Scientist: The target is a DNA-binding response regulator from Micrococcales, possibly just one domain of it.
Its sequence is: MNPHLQLPALSERETEVLQQLGRGKSNAEIAHALHLAPGTVKIHLGSIMAKWDVRDRVQVVLLAAKAGLIRLS
The starting minibinder is: SEAAARLARAVLRNMREYIQEFEERGPLPPEERRAALRRMRRNFALSVELLEILYRQSPSPEIRRILRQGRRLYRRVVAAAEEAEAAAQ

Predicted starting complex, target first:
């Protein structure tokens, strides 16, 4: 765990989206896995990006991995 | 692992789409172009870092090939950004 990395808490649904994102799934695949509309996945991803002040999904995944919130392997 | 390979493929696809979107915007004023290239350079540096982590944690020929391609794209963006900065003196 990186002690210098404090990230705003995610909702339960945002956390679920994050876990699927770390497995390399597209928004459509995430929507299917979580029983959500693809537009809803996009909204959750946007919310994560806004909370963590990052600009795209690659930065979300990298930051989450550095914070120990997901495992990449 | 399959998850690592899937993520590596997604990262490379994202990098390629970024370049395509940049090219489709058409000519930009020089200062805007320099700023866009700086942003892309930063994004690609992070993308390569993620690919390197994935390869280190889950070595495979597929992820190795993806990392090489990602590094090639990154070098192209670095070169374009440096050329644009040099033109501004």
What is the site like?

Colleague: The target's Val58, Val61, Leu62 and Leu72 form a hydrophobic patch, bordered by Gly24, Gln59 and the charged Glu29, Arg55, Asp56 and Lys66. The binder meets it with its first two helices. Every structure and binding outcome here is a computational estimate, and none has been measured.

Scientist: The first step changes the binder with Asn14→Asp and Leu50→Ile. What happens?

Colleague: The calculation disfavors the pair. In the parent sequence, meaning the best design so far, Asn14 in helix 1 rests against the target's Val58, and Leu50 in helix 2 against Val61 and Leu62. The variant has no reliable pose, so either the new charge or the altered shape could be responsible.

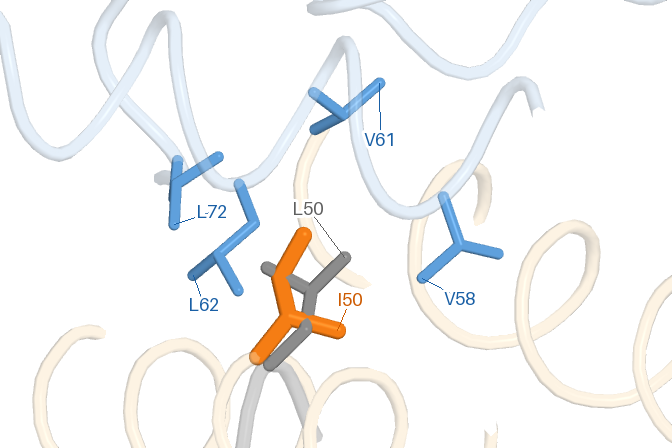
Leu50→Ile near the target's Val58, Val61, Leu62 and Leu72, with the old side chain gray, the new one orange and target residues blue. Only one of the repeated predictions is pictured each time, with dashes for its possible hydrogen bonds; the text follows the consensus of the predictions, so the two can differ.

Scientist: And Asn14→Lys alone?

Colleague: The calculation is about indifferent, so the parent sequence stays. Lysine's placement is too uncertain to say whether it keeps asparagine's contact with the target's Val58.

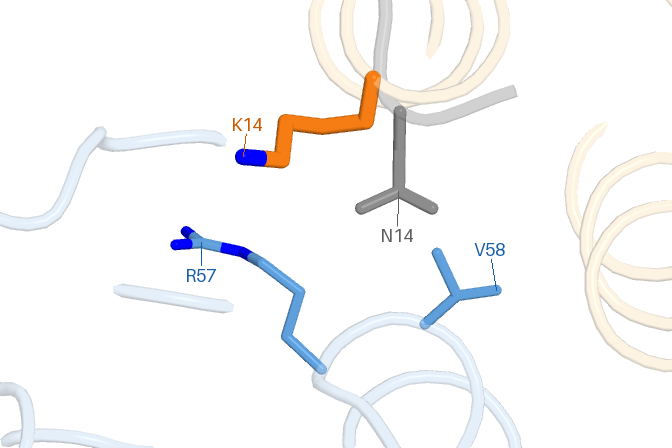
Asn14→Lys beside the target's Arg57 and Val58.

Scientist: What about Met15→Ile, Asn43→Asp and Gln57→Arg?

Colleague: That set is strongly favored, and all three are carried forward. In helix 2, position 43 trades a hydrogen bond to the target's Asp56 for one to Gln59. Its new negative charge could suit the target's Arg55, though it also lies near Asp56. The binder's Arg42 replaces Arg39 as the positive neighbor of Arg55. Position 15 in helix 1 makes no lasting contact, and 57 only grazes the target's Leu72 and Ser73, before and after. Asp43 is a plausible contributor, but this step cannot isolate it.

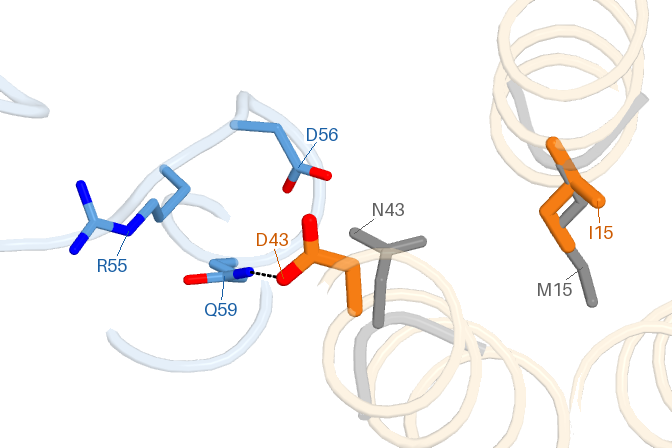
Asn43→Asp and Met15→Ile, with the target's Arg55, Asp56 and Gln59.

Scientist: How do Phe22→Tyr and Arg57→Val fare?

Colleague: They are favored, and both join the parent sequence. Where arginine only skims the target's Leu72 and Ser73, Val57 settles against them, and a compact hydrophobic group should suit that leucine. Neither ring at 22, in helix 1, holds a contact with the target, though an indirect contribution remains possible.

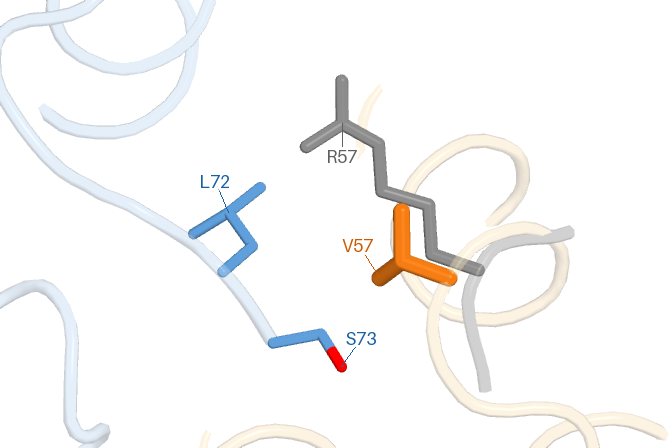
Arg57→Val beside the target's Leu72 and Ser73.

Scientist: What comes of Ala3→Ser with Glu49→Asp?

Colleague: The calculation strongly disfavors them. Glu49 in helix 2 lies against the target's Leu62 and forms a salt bridge with Lys66. Aspartate, with the same charge but one carbon fewer, loses both, which suggests that reach matters. Ser3 also loosens alanine's contact with the target's Arg23, and the binder's Arg39 returns near Arg55, so the cost may be shared.

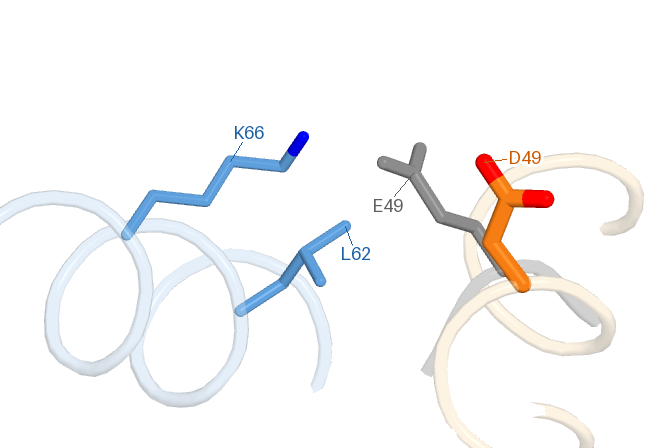
Glu49→Asp with the target's Leu62 and Lys66.

Scientist: Take Ala3→Glu, Val57→Arg and Ala80→Glu.

Colleague: These are heavily disfavored. Arginine at 57 gives up valine's close fit with the target's Leu72 and Ser73, the clearest change in contacts. Glu3 still leans on the target's Arg23, and position 80 in helix 3 stays out of the interface, but neither can be cleared of a role.

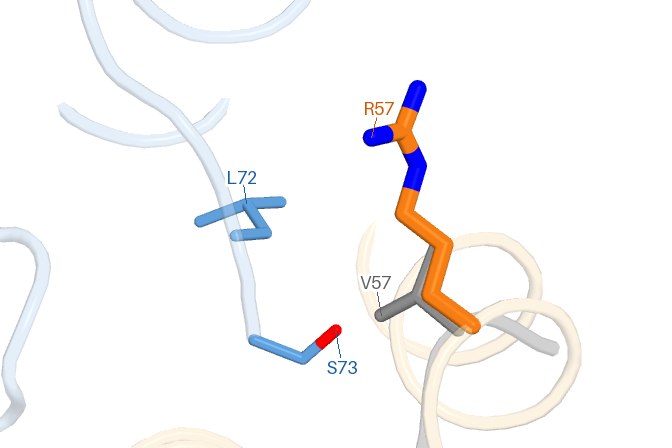
Val57→Arg beside the target's Leu72 and Ser73.

Scientist: And Arg42→Ile with Ser47→Ile, both in helix 2?

Colleague: The pair is disfavored by a wide margin. Arg42 lies against the target's Arg55 despite their like charges, and isoleucine hardly reaches it, while the binder's Arg39 comes close. Ile47 makes fuller contact with the target's Val58 than serine does. Removing a repulsion and adding hydrophobic contact both sound helpful, so the contacts leave this result largely unexplained.

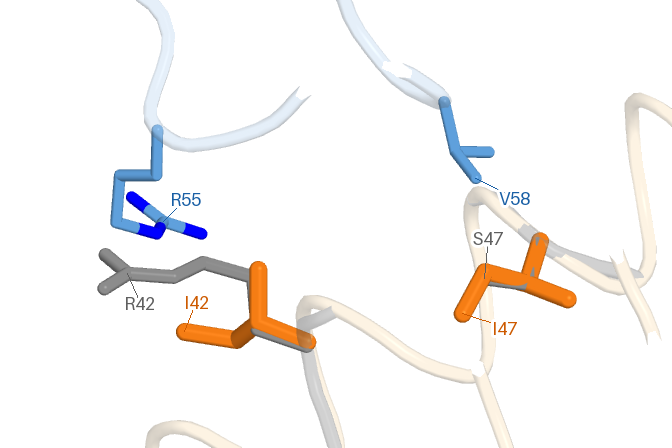
Arg42→Ile and Ser47→Ile near the target's Arg55 and Val58.

Scientist: What do Leu7→Gln and Leu50→Ile do?

Colleague: The calculation goes strongly against them. Leu7 in helix 1 covers the target's Gly24 and Val61, and Leu50 covers Val61 and Leu62. No dependable pose emerges for the variant. A polar amide may suit that surface poorly, but the reshaped position 50 could matter as much.

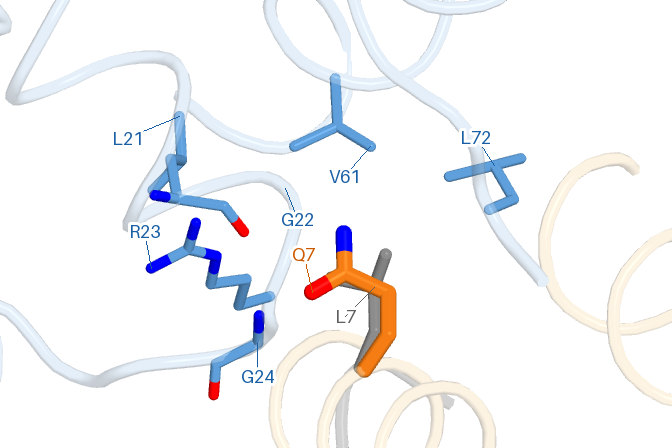
Leu7→Gln among the target's Leu21, Gly22, Arg23, Gly24, Val61 and Leu72.

Scientist: How about Leu7→Tyr by itself?

Colleague: It is strongly disfavored too, and here the loss belongs to position 7. The pose is uncertain, but leucine's niche against the target's Gly24 and Val61 may not accept a large ring with a polar tip.

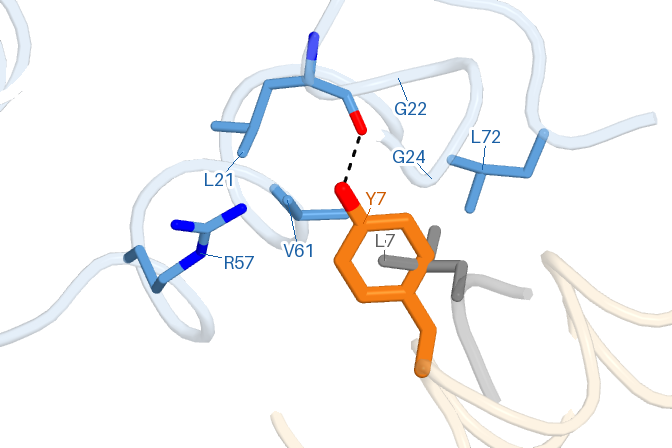
Leu7→Tyr among the target's Leu21, Gly22, Gly24, Arg57, Val61 and Leu72.

Scientist: What about reversing two charges, Arg6→Glu and Glu49→Arg?

Colleague: The reversals are sharply disfavored. Arg6 in helix 1 rests on the target's Gly24 and pairs with Glu29, while Glu49 pairs with Lys66. The variant cannot be placed reliably, but in the old pose both salt bridges would become repulsions, a likely reason for the loss.

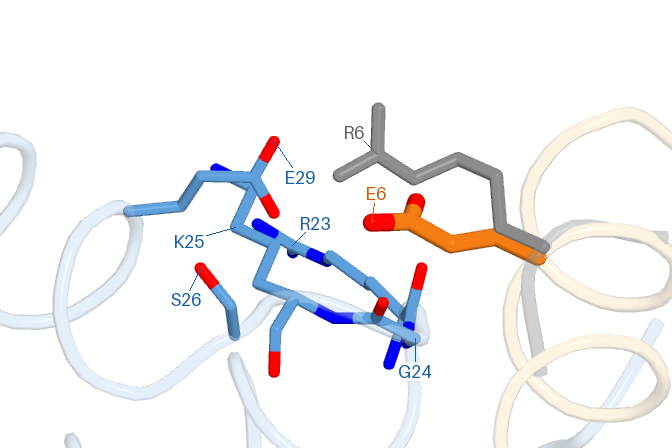
Arg6→Glu, laid onto the earlier design's pose, with the target's Arg23, Gly24, Lys25, Ser26 and Glu29.

Scientist: Next come Arg42→Tyr, Asp43→Tyr and Ile53→Met.

Colleague: The calculation strongly disfavors the trio. In the parent sequence, Asp43 now forms a salt bridge with the target's Arg55 as well as its hydrogen bond to Gln59. Tyrosine cannot supply that charge, and two adjacent rings might crowd this edge. Ile53 in helix 2 only brushes the target's Leu62 and Leu72. Without a trustworthy new pose, the cause stays open.

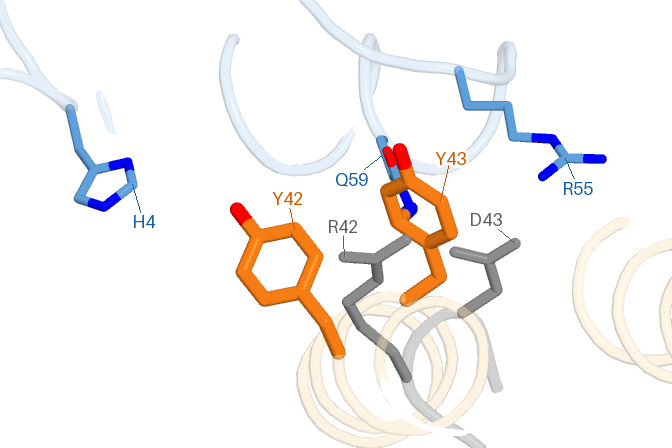
Asp43→Tyr and Arg42→Tyr, with the target's His4, Arg55 and Gln59.

Scientist: And Ala3→Glu with Asp43→Asn?

Colleague: That combination is disfavored. Asn43 regains its hydrogen bond to the target's Asp56 but loses the links to Arg55 and Gln59. Position 3 keeps touching the target's Arg23, and the binder's Ser1 gains a hydrogen bond to the backbone of Ser73. The result fits a preference for aspartate at 43, although Glu3 may contribute.

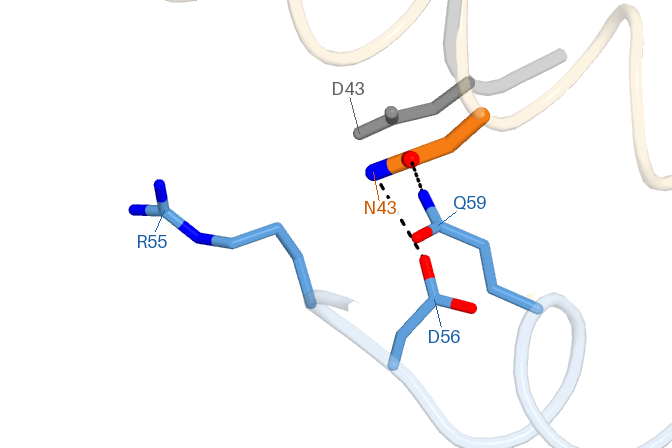
Asp43→Asn with the target's Arg55, Asp56 and Gln59.

Scientist: Where do Asp43→Glu and Val57→Ala land?

Colleague: They are strongly disfavored. The longer Glu43 loses the bonds to the target's Arg55 and Gln59 while staying near the negative Asp56, so charge alone seems insufficient. Ala57 keeps the target's Ser73 but no longer reaches Leu72. Either loss could count.

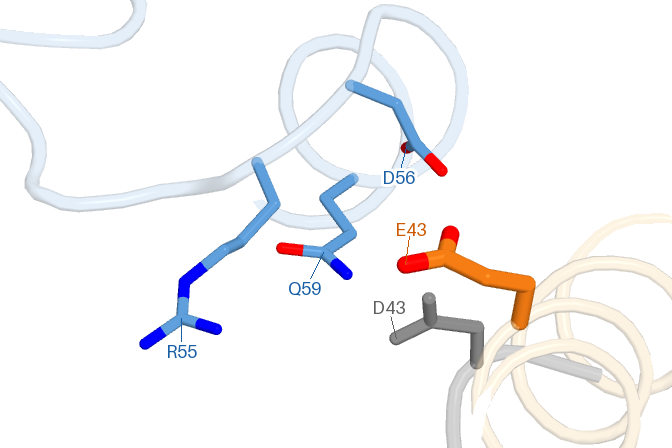
Asp43→Glu with the target's Arg55, Asp56 and Gln59.

Scientist: What does Ser47→Val do alone?

Colleague: The calculation disfavors it heavily. Like isoleucine, valine turns serine's glancing touch on the target's Val58 into firm contact, and the binder's Arg39 again approaches Arg55. Both substitutions branch right beside the backbone, which may strain the helix or shift how it sits. Extra contact need not improve predicted binding.

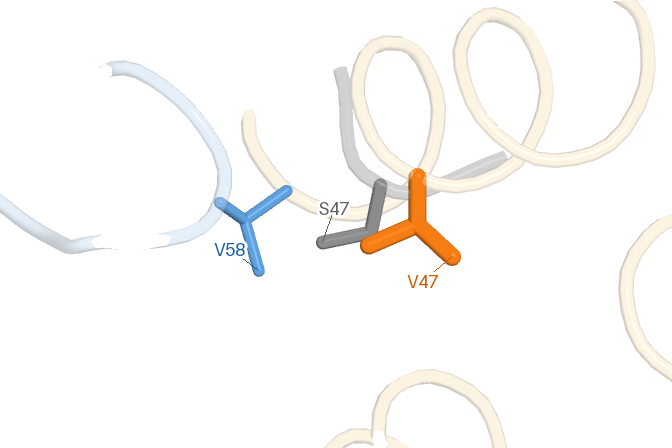
Ser47→Val beside the target's Val58.

Scientist: How do Arg42→Tyr, Asp43→Ser and Leu54→Phe come out?

Colleague: They are strongly disfavored, and the model finds no convincing pose. The changes remove Arg42 from beside the target's Arg55, take away the acid that pairs with Arg55, and enlarge Leu54, which meets the target's Leu72 from helix 2. Their effects cannot be separated.

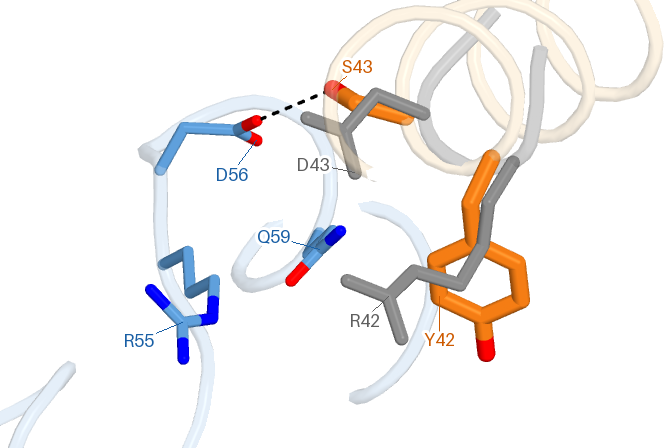
Asp43→Ser and Arg42→Tyr, with the target's Arg55, Asp56 and Gln59.

Scientist: And Leu46→Phe with Leu54→Phe?

Colleague: The two rings are disfavored by a large margin. Leu46 in helix 2 fits against the target's Gln59 and Leu62, and Leu54 against Leu72. Phenylalanine is also hydrophobic, so its bulk or flat shape may be the trouble, though the variant's placement is too doubtful to confirm that.

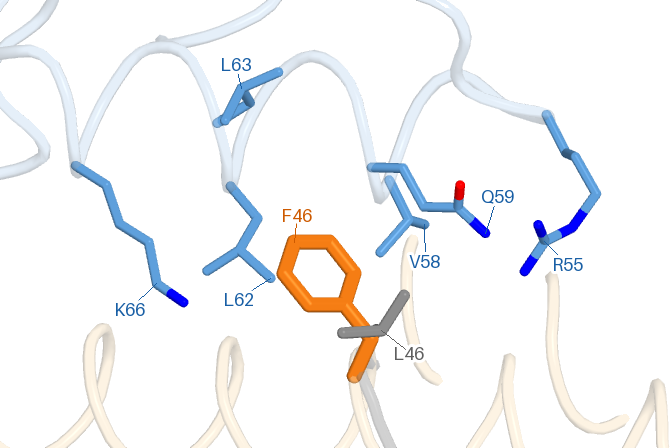
Leu46→Phe, laid onto the earlier design's pose, with the target's Arg55, Val58, Gln59, Leu62, Leu63 and Lys66.

Scientist: What happens with Val11→Ala?

Colleague: The calculation favors it, and it enters the parent sequence. Valine only grazes the target's Val58, yet the smaller alanine nestles against it. The binder's Asn14 and Tyr18 gain hydrogen bonds to the target's Asp56, and Asp43 is no longer close to that like charge. Trimming the side chain probably lets helix 1 sit more snugly.

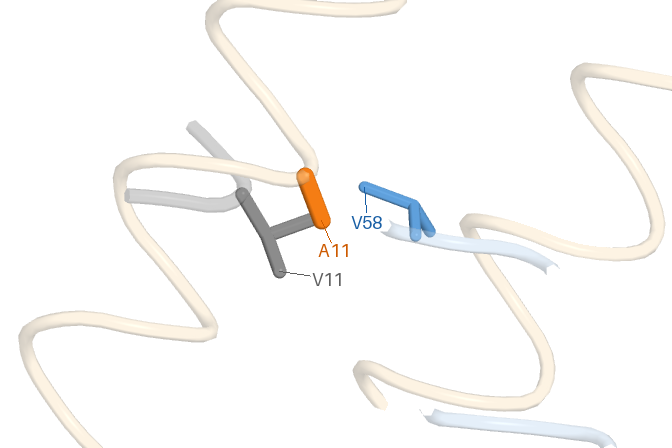
Val11→Ala beside the target's Val58.

Scientist: And Leu50→Ile alone, on that parent sequence?

Colleague: It is strongly disfavored. Isoleucine keeps the target's Val61 and Leu62 and adds Val58, but the binder's Ala11 and Asn14 both lose Val58, while Tyr18 comes against Arg55. Moving the branch point seems to disturb how helix 1 sits. This substitution may also have hurt the two earlier variants that carry it.

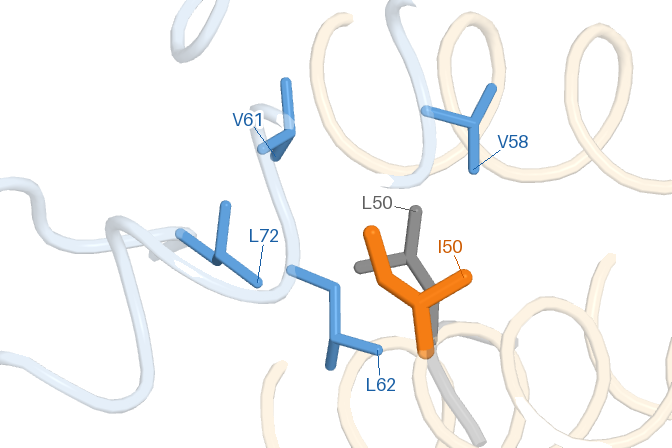
Leu50→Ile with the target's Val58, Val61, Leu62 and Leu72.

Scientist: What about Glu49→Thr, Leu50→Phe and Leu54→Met?

Colleague: The calculation strongly disfavors this set and gives it no reliable pose. Threonine cannot form the salt bridge to the target's Lys66, and the other substitutions reshape the leucines covering Val61, Leu62 and Leu72. Any of them could contribute.

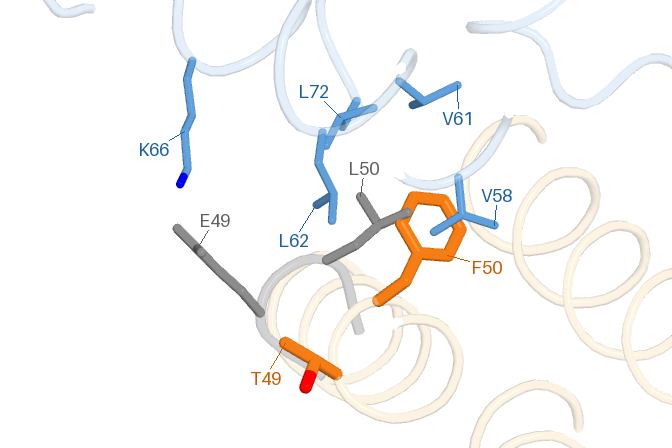
Leu50→Phe and Glu49→Thr, with the target's Val58, Val61, Leu62, Lys66 and Leu72.

Scientist: That ends the steps. Which design is best overall?

Colleague: The one carrying Val11→Ala, Met15→Ile, Phe22→Tyr, Asn43→Asp and Gln57→Val relative to the start. The calculation strongly favors it over the starting binder and models its interface with confidence.
Its sequence is: SEAAARLARAALRNIREYIQEYEERGPLPPEERRAALRRMRRDFALSVELLEILYRVSPSPEIRRILRQGRRLYRRVVAAAEEAEAAAQ

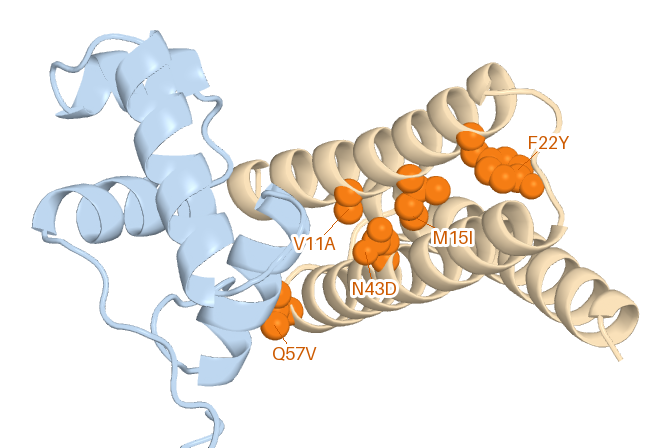
The final complex, with the target pale blue, the binder pale orange and side chains that differ from the start as orange spheres.

Scientist: So what does this target want from a binder?

Colleague: The predictions favor closely fitted aliphatic side chains over the hydrophobic patch. The binder's Leu7 covers the target's Gly24 and Val61, Leu46 and Leu50 share Leu62, and Leu54 and Val57 meet Leu72. Facing the target's Val58, they favor small residues, alanine at 11 and serine at 47.

Around the rim, they favor polar partners of suitable charge and length: the binder's Arg6 for Glu29, Glu49 for Lys66, Asp43 for Arg55 and Gln59, and Asn14 and Tyr18 for Asp56.

The clearest things to avoid, each disfavored on its own, are tyrosine at 7, valine at 47 and isoleucine at 50. Rings in place of the other interface leucines, reversed charges, a shorter acid at 49 and a longer one at 43 also look unpromising, though those appear only alongside other substitutions.